# Side-chain requirements for an antibody Fv against an MPN domain-containing protein

The surface covered by the binder, on an MPN domain-containing protein from Sphingomonadaceae, was made largely of β-strands, with smaller contributions from loops and helices. It presented aliphatic side chains and exposed backbone among acidic and basic residues. All structures and effects on binding described here were estimated by modeling, and none has been tested experimentally.

Target sequence: MADVETLRVIHIDAAGGVIAVEDYPGNASAVALPLRRVIGDALRLDTRGLILSHNHPGGDPQPSAADRAATSLLARVAAALGIRVHDHLIRGGGRCVSFRQLGLL

Starting Fv: VH: EVQLQESGPGLAKPSQTLSLTCSVTGSSVTEGSWNWIRKFPGNKLEYMGYISYDGRTGYNPSLKSQISITRDTSKNHYYLQLNSVTTEDTATYYCARADISTLLVDVWGTGTTVTVSS VL: DIVLTQSPASLPVSLGQRATISCRASKSIGKSRNSVLHWYQQKPGQPPKPLIYLASKLESGVPARFSGSGSGTDFTLNIHPVEEEDAATYYCQHFWKSEETFGGGTKLEIK

A model of the two together, with the target as the first chain:
């Protein structure tokens, strides 16, 4: 069984309320797949804010270069559509790291 | 292993302020969402409110005028303050952690019973 | 406001049978595939323990005889086969918009 990172996204409306929680499984060959699905769902849901989270199966919750690049891209695309990425949380080894607290958002 | 333990008085009088402490070990209160939930006689559960990893709070609207949740990150504690209690506030109070990504309350304290009576 | 109504309030079940617990929301919860609807088990003298999250996902360490289903307004917890240690009170909980509410509880009793 392949161990893949899964992106979980909380969708938030204009009033700050939670309207959906969606899982987007990872794929080693698909660099931009989560972006298209996340944005597509956000438009369908009329999402105004996103909270991202995903797991590092290896146990180190520190953001990778790929995590930073993907988050930056998603945040730029979302912003162009009036959607704010509030934070990105990474879980690993029983710990949780915040992009916002690290100054990466 | 994350563990939560409530402490405070077991008895309060009507109109007093109830103050409870949650001691957290195995995790930092700067990670996750930290909640208060109470169970009434008759086994009904009521969600009271939270303080999140970044210090933001959210409260049950029915309690909004009475409730305050704060934290002390240096002690790794968080607190419940409930003003102007009545006998209807008699309950077992739980502190609990919720996973931010699912909002599941995944770790609960053992609970502390508070009786409000004259 | 969203009210969660659990039924039945008390559920006597024989060992080995199926227990089915309903949680009905007064308004639809969620606009998508996942509903923020969780199930907890509480045995006497113990704090609640998470069982099912996001309507249908099994929490780590929970036996496969527990399952959850449903969407919108109607949600179900199933236990099959029922075992002795399953005697407990079961609660559903939602988080929708800015509201968090628990159901009234269902007490599962072994006949």
């Amino acid at each position: 069984m392949a161990d893949v990172e899964t992106l979980r996204v909380i969708h938030i409306d204009a009033a700050g309320g939670v309207i959906a929680v969606e899982d987007y499984p990872g794929n080693a060959s698909a660099v931009a797949l989560p972006l298209r699905r996340v944005i597509g769902d956000a438009l369908r849901l009329d999402t105004r804010g996103l909270i991202l989270s995903h797991n590092h199966p290896g146990g180190d919750p520190q953001p990778s270069a790929a995590d930073r690049a993907a988050t930056s891209l998603l945040a730029r695309v979302a912003a162009a559509l009036g959607i704010r990425v509030h934070d990105h949380l990474i879980r690993g080894g029983g710990r949780c790291v915040s992009f916002r607290q690290l100054g990466l958002l | 292993e994350v563990q939560l333990q409530e402490s405070g008085p077991g008895l309060a009088k009507p109109s007093q302020t109830l103050s409870l402490t949650c001691s957290v070990t195995g995790s930092s209160v700067t990670e996750g969402s930290w909640n208060w939930i109470r169970k009434f006689p008759g086994n009904k559960l009521e969600y009271m409110g939270y303080i999140s990893y970044d210090g933001r709070t959210g409260y049950n609207p029915s309690l909004k005028s009475q409730i305050s949740i704060t934290r002390d990150t240096s002690k790794n504690h968080y607190y419940l303050q409930l003003n102007s209690v009545t006998t209807e506030d008699t309950a077992t109070y739980y502190c609990a952690r919720a996973d931010i990504s699912t909002l599941l309350v995944d770790v609960w304290g053992t609970g502390t019973t508070v009786t409000v009576s004259s | 406001d969203i009210v969660l109504t659990q039924s039945p309030a008390s559920l006597p079940v024989s060992l080995g049978q199926r227990a089915t617990i309903s949680c009905r929301a007064s308004k639809s919860i969620g606009k998508s595939r996942n509903s923020v609807l969780h199930w907890y088990q509480q045995k006497p003298g113990q704090p609640p323990k998470p069982l099912i999250y996001l309507a249908s996902k099994l929490e780590s360490g929970v036996p496969a005889r527990f399952s959850g289903s449903g969407s919108g307004t109607d949600f179900t917890l199933n236990i099959h086969p029922v075992e002795e240690e399953d005697a407990a009170t079961y609660y559903c909980q939602h988080f929708w918009k800015s509201e968090e509410t628990f159901g009234g509880g269902t007490k599962l009793e072994i006949k």

Heavy- and light-chain residues carry the prefixes H: and L:, target residues carry none, and numbering is sequential along each chain. In the starting model, the light chain lay along V18 to D23 and reached D13, D41 and L45. CDR-H3 met R8, V18, L89 and R91, while CDR-H2 contacted D87 and Q101. Each round was compared with the running best, initially this design.

(1) L:N34A was predicted to be very harmful. The CDR-L1 asparagine had packed against V21 and hydrogen-bonded to its backbone, whereas the alanine variant could not be placed on the target with confidence. A methyl group was probably too small to preserve the fit along this strand.

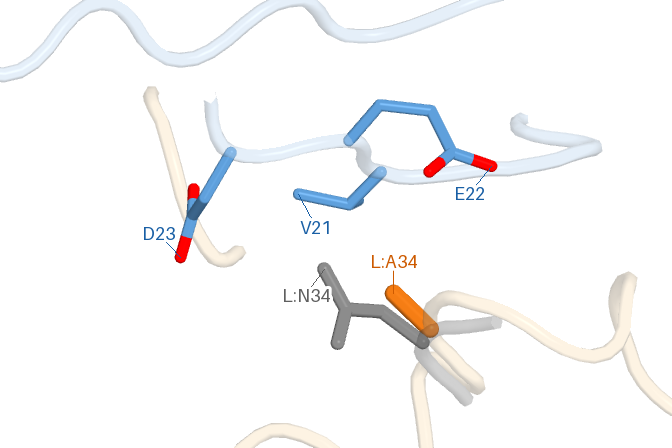
L:N34A is shown near V21, E22 and D23, with the old side chain gray, the new one orange and target residues blue. Here and below, any dashes link polar atoms that lie close in one sampled model; the text goes by what most predictions agree on, which may be fewer bonds.

(2) With L:R33Y, the Fv was predicted to bind worse. This CDR-L1 arginine had formed salt bridges with E22 and D41 and a backbone hydrogen bond to E22, although it lay near R37 and R44. Tyrosine only packed against E22, D41 and L45, and the L:S32–E22 hydrogen bond and L:K97–D13 salt bridge also disappeared. Pairing with the acidic residues apparently outweighed any repulsion from the basic ones.

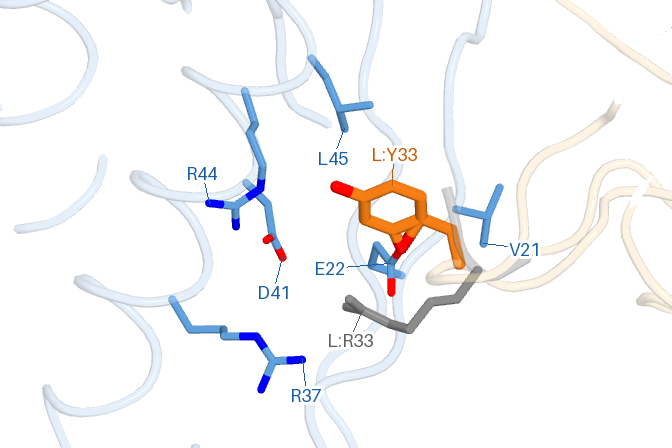
L:R33Y is shown with E22, R37, D41, R44 and L45.

(3) H:Y53Q was predicted to be harmful. In CDR-H2, tyrosine had hydrogen-bonded to D87 and rested against Q101, while glutamine merely grazed Q101. The rigid ring probably supplied both a packing surface and the reach needed to bring a hydroxyl to the carboxylate.

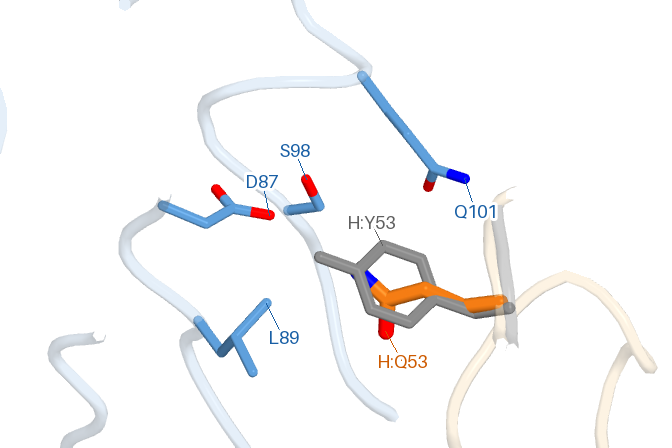
H:Y53Q is shown with D87, L89, S98 and Q101.

(4) The H:L103A variant was predicted to bind far worse. The CDR-H3 leucine had packed on V18, and its truncation left no reliable model of the complex. This suggested that hydrophobic bulk against V18 helped to anchor the Fv.

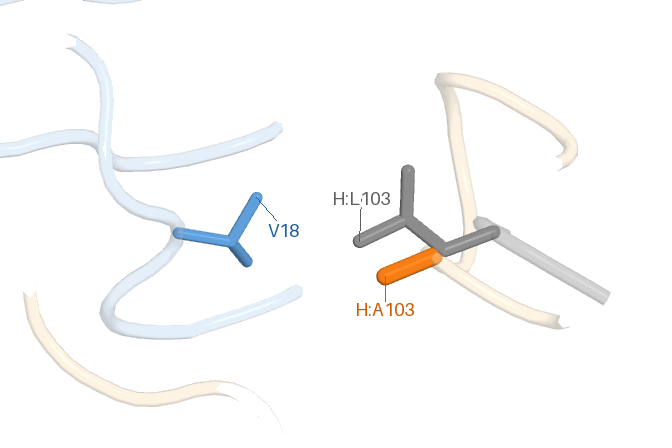
H:L103A is shown beside V18.

(5) L:N34E was predicted to weaken binding. Glutamate still packed on V21, but it lost the hydrogen bond to the backbone and brought a negative charge near D23. Its length may explain why it fared better than alanine, while its charge seemed poorly suited to this acidic neighborhood.

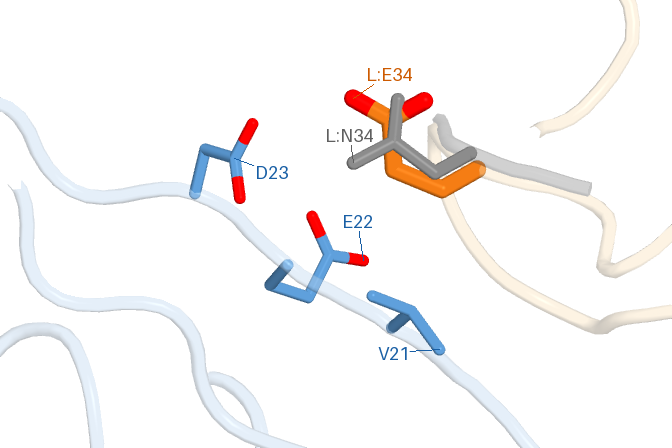
L:N34E is shown with V21, E22 and D23.

(6) L:F95W was predicted to be harmless but brought no gain. Both aromatic side chains packed on V18 from CDR-L3, so the larger ring appeared to do the same job. Elsewhere, H:S101 lost its packing on R8, and L:K57 came near that arginine's like charge. Phenylalanine was retained.

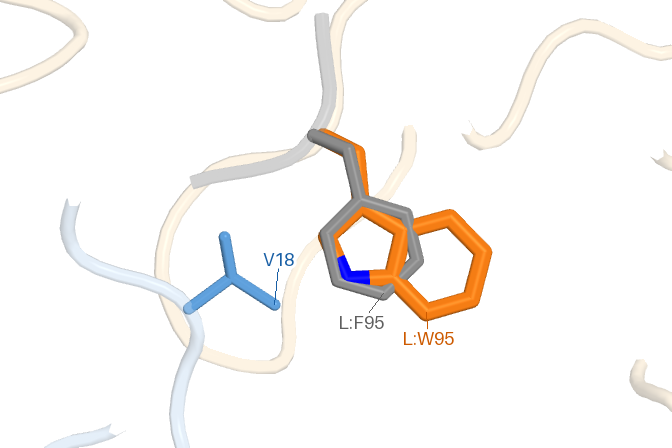
L:F95W is shown beside V18.

(7) Predicted binding was about the same with L:G30Y. Tyrosine at this CDR-L1 position only brushed I19, as glycine had, so the added ring found little to cover. L:S32 gained packing on A20 but lost its hydrogen bond to E22, and the L:L54–V21 contact and L:K57–D23 salt bridge were lost as well. The mutation was not carried forward.

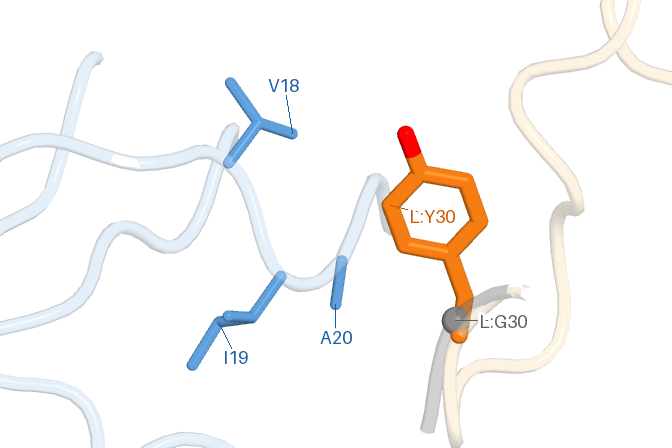
L:G30Y is shown with V18, I19 and A20.

(8) H:L103G was predicted to be severely harmful. Glycine removed the side chain that had lain against V18, and, as with alanine, no dependable binding arrangement emerged. Extra backbone flexibility may have contributed, but the loss of nonpolar bulk was common to both truncations.

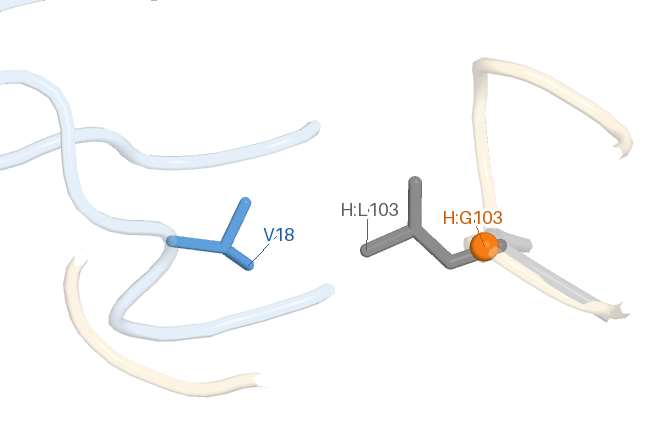
H:L103G is shown beside V18.

(9) L:L54I left predicted binding essentially unchanged. The CDR-L2 leucine had packed on V21, whereas isoleucine made only glancing contact with V21 and R8. L:K31 gained packing on I19, and L:R33 lost both its salt bridge to D41 and its proximity to R44. The position seemed to tolerate a differently branched aliphatic side chain, though leucine stayed.

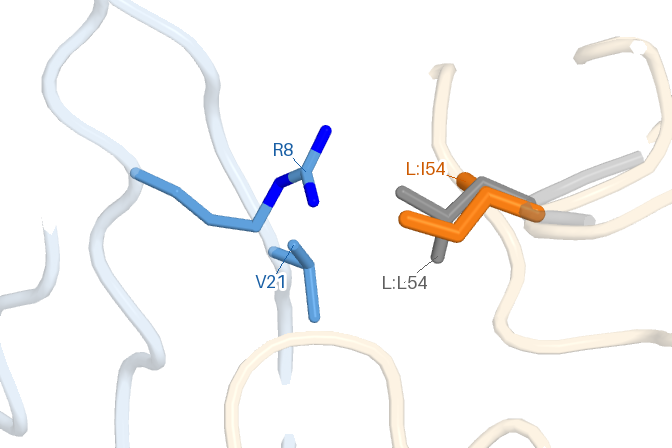
L:L54I is shown with R8 and V21.

(10) The Fv carrying H:S101R was predicted to bind worse. Serine in CDR-H3 had packed on R8 and hydrogen-bonded to R91. Arginine packed on S53 and R91, but it replaced that hydrogen bond with a close approach of positive charges, a likely source of the penalty. The L:K97–D13 salt bridge and L:L54–V21 packing were also lost.

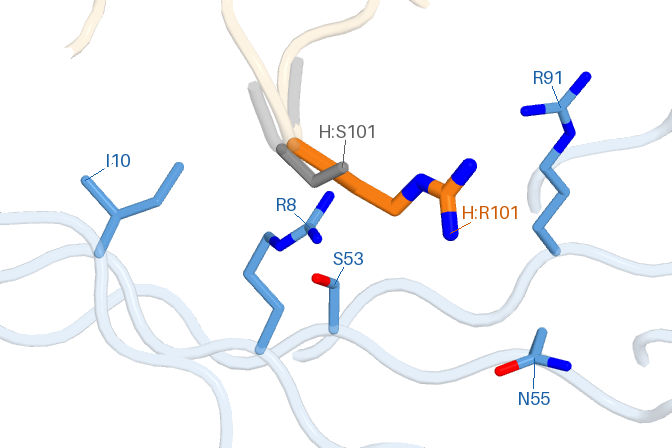
H:S101R is shown with R8, I10, S53 and R91.

(11) H:L104G was predicted to be helpful and gave a new running best. Neither leucine nor glycine at this CDR-H3 position made a steady contact with the target. However, the adjacent H:L103 now packed on I10 as well as V18, while the H:T102–R8 contact and L:R33–D41 salt bridge were lost. Glycine may have allowed the loop to seat its neighboring leucine more fully, an indirect effect.

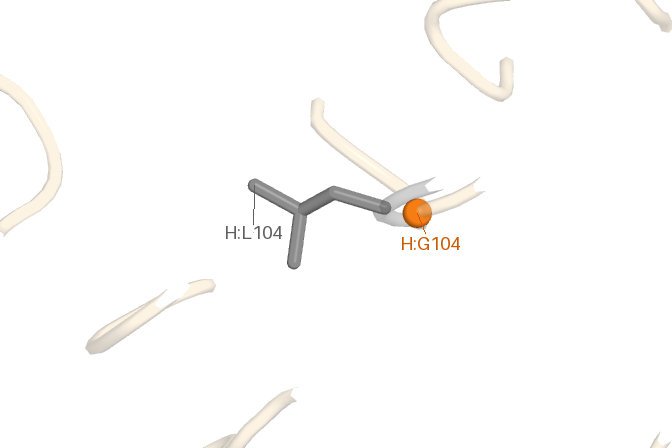
H:L104G is shown with no target residue close enough to be drawn.

(12) L:K31F, made on the new running best, was predicted to be harmful. In that model, the CDR-L1 lysine packed on L45 and shared a backbone-to-backbone hydrogen bond with I19. Phenylalanine kept the L45 contact but not the hydrogen bond. Since that bond involved no side-chain atoms, the ring may have shifted the loop away from the strand.

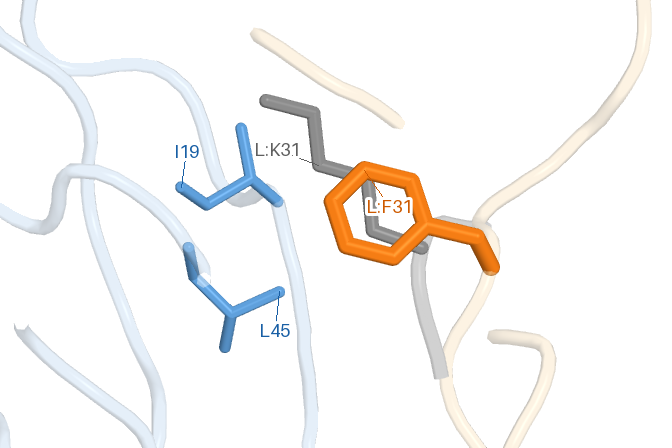
L:K31F is shown with I19 and L45.

(13) For H:L103Q, the prediction was much weaker binding. Leucine had packed against I10 and V18, and glutamine scarcely reached either. Because glutamine is of similar size, the result suggested, together with the truncations, that this patch required hydrophobic character as well as volume.

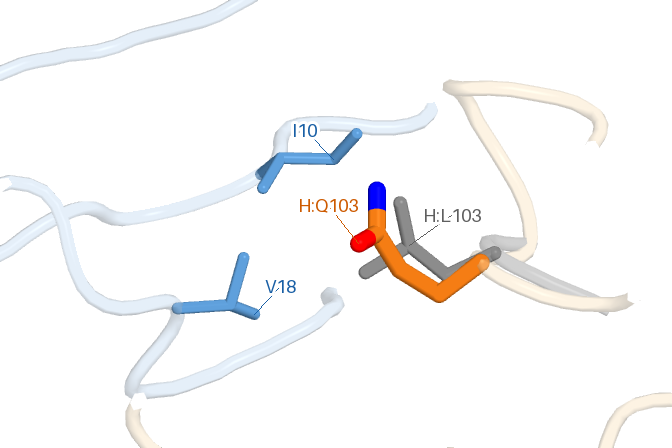
H:L103Q is shown with I10 and V18.

(14) With L:E100Q, the Fv was predicted to bind better, and the mutation joined H:L104G in the running best. This CDR-L3 position had no persistent target contact before or after its negative charge was removed. A salt bridge appeared on the other chain, between H:D99 and R91. Altered electrostatics among the loops could have favored that pairing, but the contacts did not establish a mechanism.

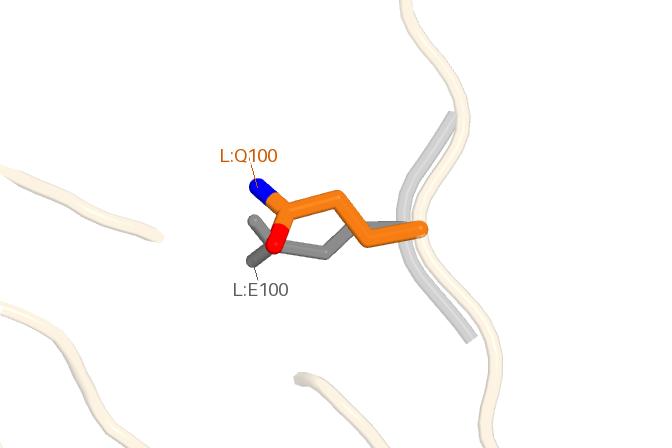
L:E100Q is shown with no target residue near enough to appear.

(15) H:E31F was predicted to be harmful. In the running best, this CDR-H1 glutamate formed a salt bridge with R95 and a hydrogen bond to the backbone of C96. Phenylalanine could form neither and simply packed on C96, while the H:Y53–Q101 and L:W96–V18 contacts were lost. A carboxylate evidently suited these polar partners better than a ring.

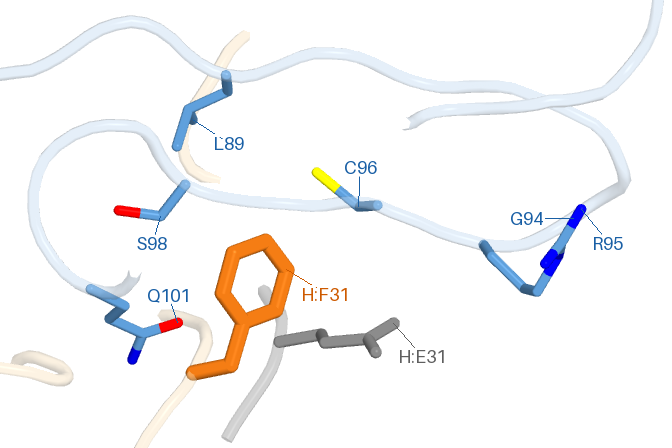
H:E31F is shown with G94, R95, C96 and Q101.

(16) L:N34H was predicted to be harmless, without improving on the running best. Asparagine in that model packed on V21 without its earlier hydrogen bond, and histidine packed there too. Taken with alanine and glutamate, this pointed to a preference for a medium-sized side chain without negative charge. Asparagine was kept.

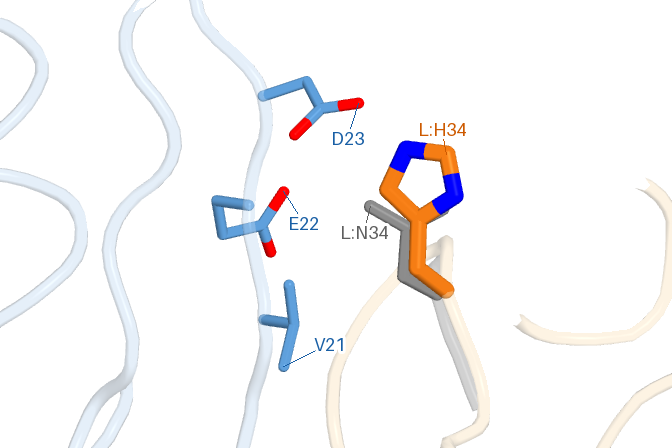
L:N34H is shown with V21, E22 and D23.

(17) The L:L54Q variant was predicted to bind much worse. Leucine by then packed on both R8 and V21, and glutamine retained only V21. The H:E31–R95 salt bridge was lost, although L:R33 regained its pairing with D41. Since isoleucine had been tolerated with only light contact, polarity was a likelier cause than reduced packing, but the contacts did not fully explain the size of the effect.

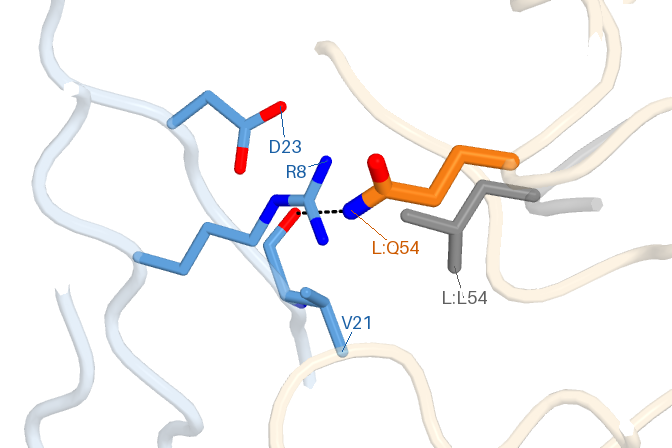
L:L54Q is shown with R8, V21 and D23.

(18) H:G32W was predicted to be helpful and was carried forward. Glycine in CDR-H1 had made no steady contact, whereas tryptophan packed on R91, R95 and C96. H:E31 also gained packing on R95, and H:S101 on R91, although the H:D99–R91 salt bridge was lost. The broad indole ring probably filled unused space, and aromatic faces are well suited to lying against arginine side chains.

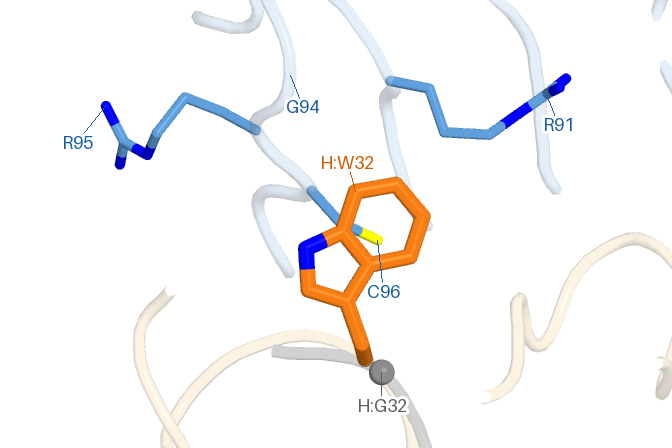
H:G32W is shown with R91, G94, R95 and C96.

The best design overall was H:G32W + H:L104G + L:E100Q. It was predicted to bind far better than the starting Fv, and its interface was modeled with confidence.

Final Fv: VH: EVQLQESGPGLAKPSQTLSLTCSVTGSSVTEWSWNWIRKFPGNKLEYMGYISYDGRTGYNPSLKSQISITRDTSKNHYYLQLNSVTTEDTATYYCARADISTLGVDVWGTGTTVTVSS VL: DIVLTQSPASLPVSLGQRATISCRASKSIGKSRNSVLHWYQQKPGQPPKPLIYLASKLESGVPARFSGSGSGTDFTLNIHPVEEEDAATYYCQHFWKSEQTFGGGTKLEIK

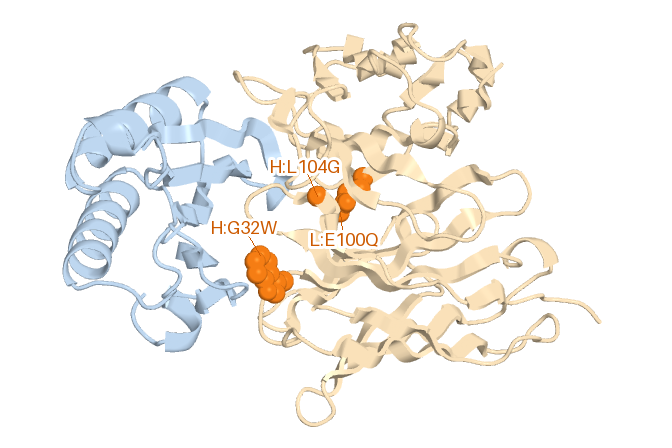
The whole final complex is shown with the target pale blue, the binder pale orange and the side chains that differ from the start as orange spheres.

The predictions favored a hydrophobic center, with leucine at H:103 covering I10 and V18 and an aromatic residue at L:95 also meeting V18. Along the V18–D23 strand, they favored asparagine or histidine at L:34, leucine or isoleucine at L:54, and lysine over phenylalanine at L:31. Arginine was preferred to tyrosine at L:33, although its salt bridges were absent from the final model. L:W96 and L:K97 also contacted this strand, and H:I100 packed on L89, but these positions were not varied.

Around R91, R95 and C96, the preferred combination was glutamate at H:31, tryptophan at H:32 and serine at H:101, with tyrosine at H:53 reaching D87. Glycine at H:104 and glutamine at L:100 were favored without steady target contacts of their own. The changes to avoid, according to the models, were shrinking H:103 or L:34, placing a polar amide at H:103 or L:54, trading charge-paired residues for aromatic rings, and bringing a negative charge toward D23 or a positive one toward R91.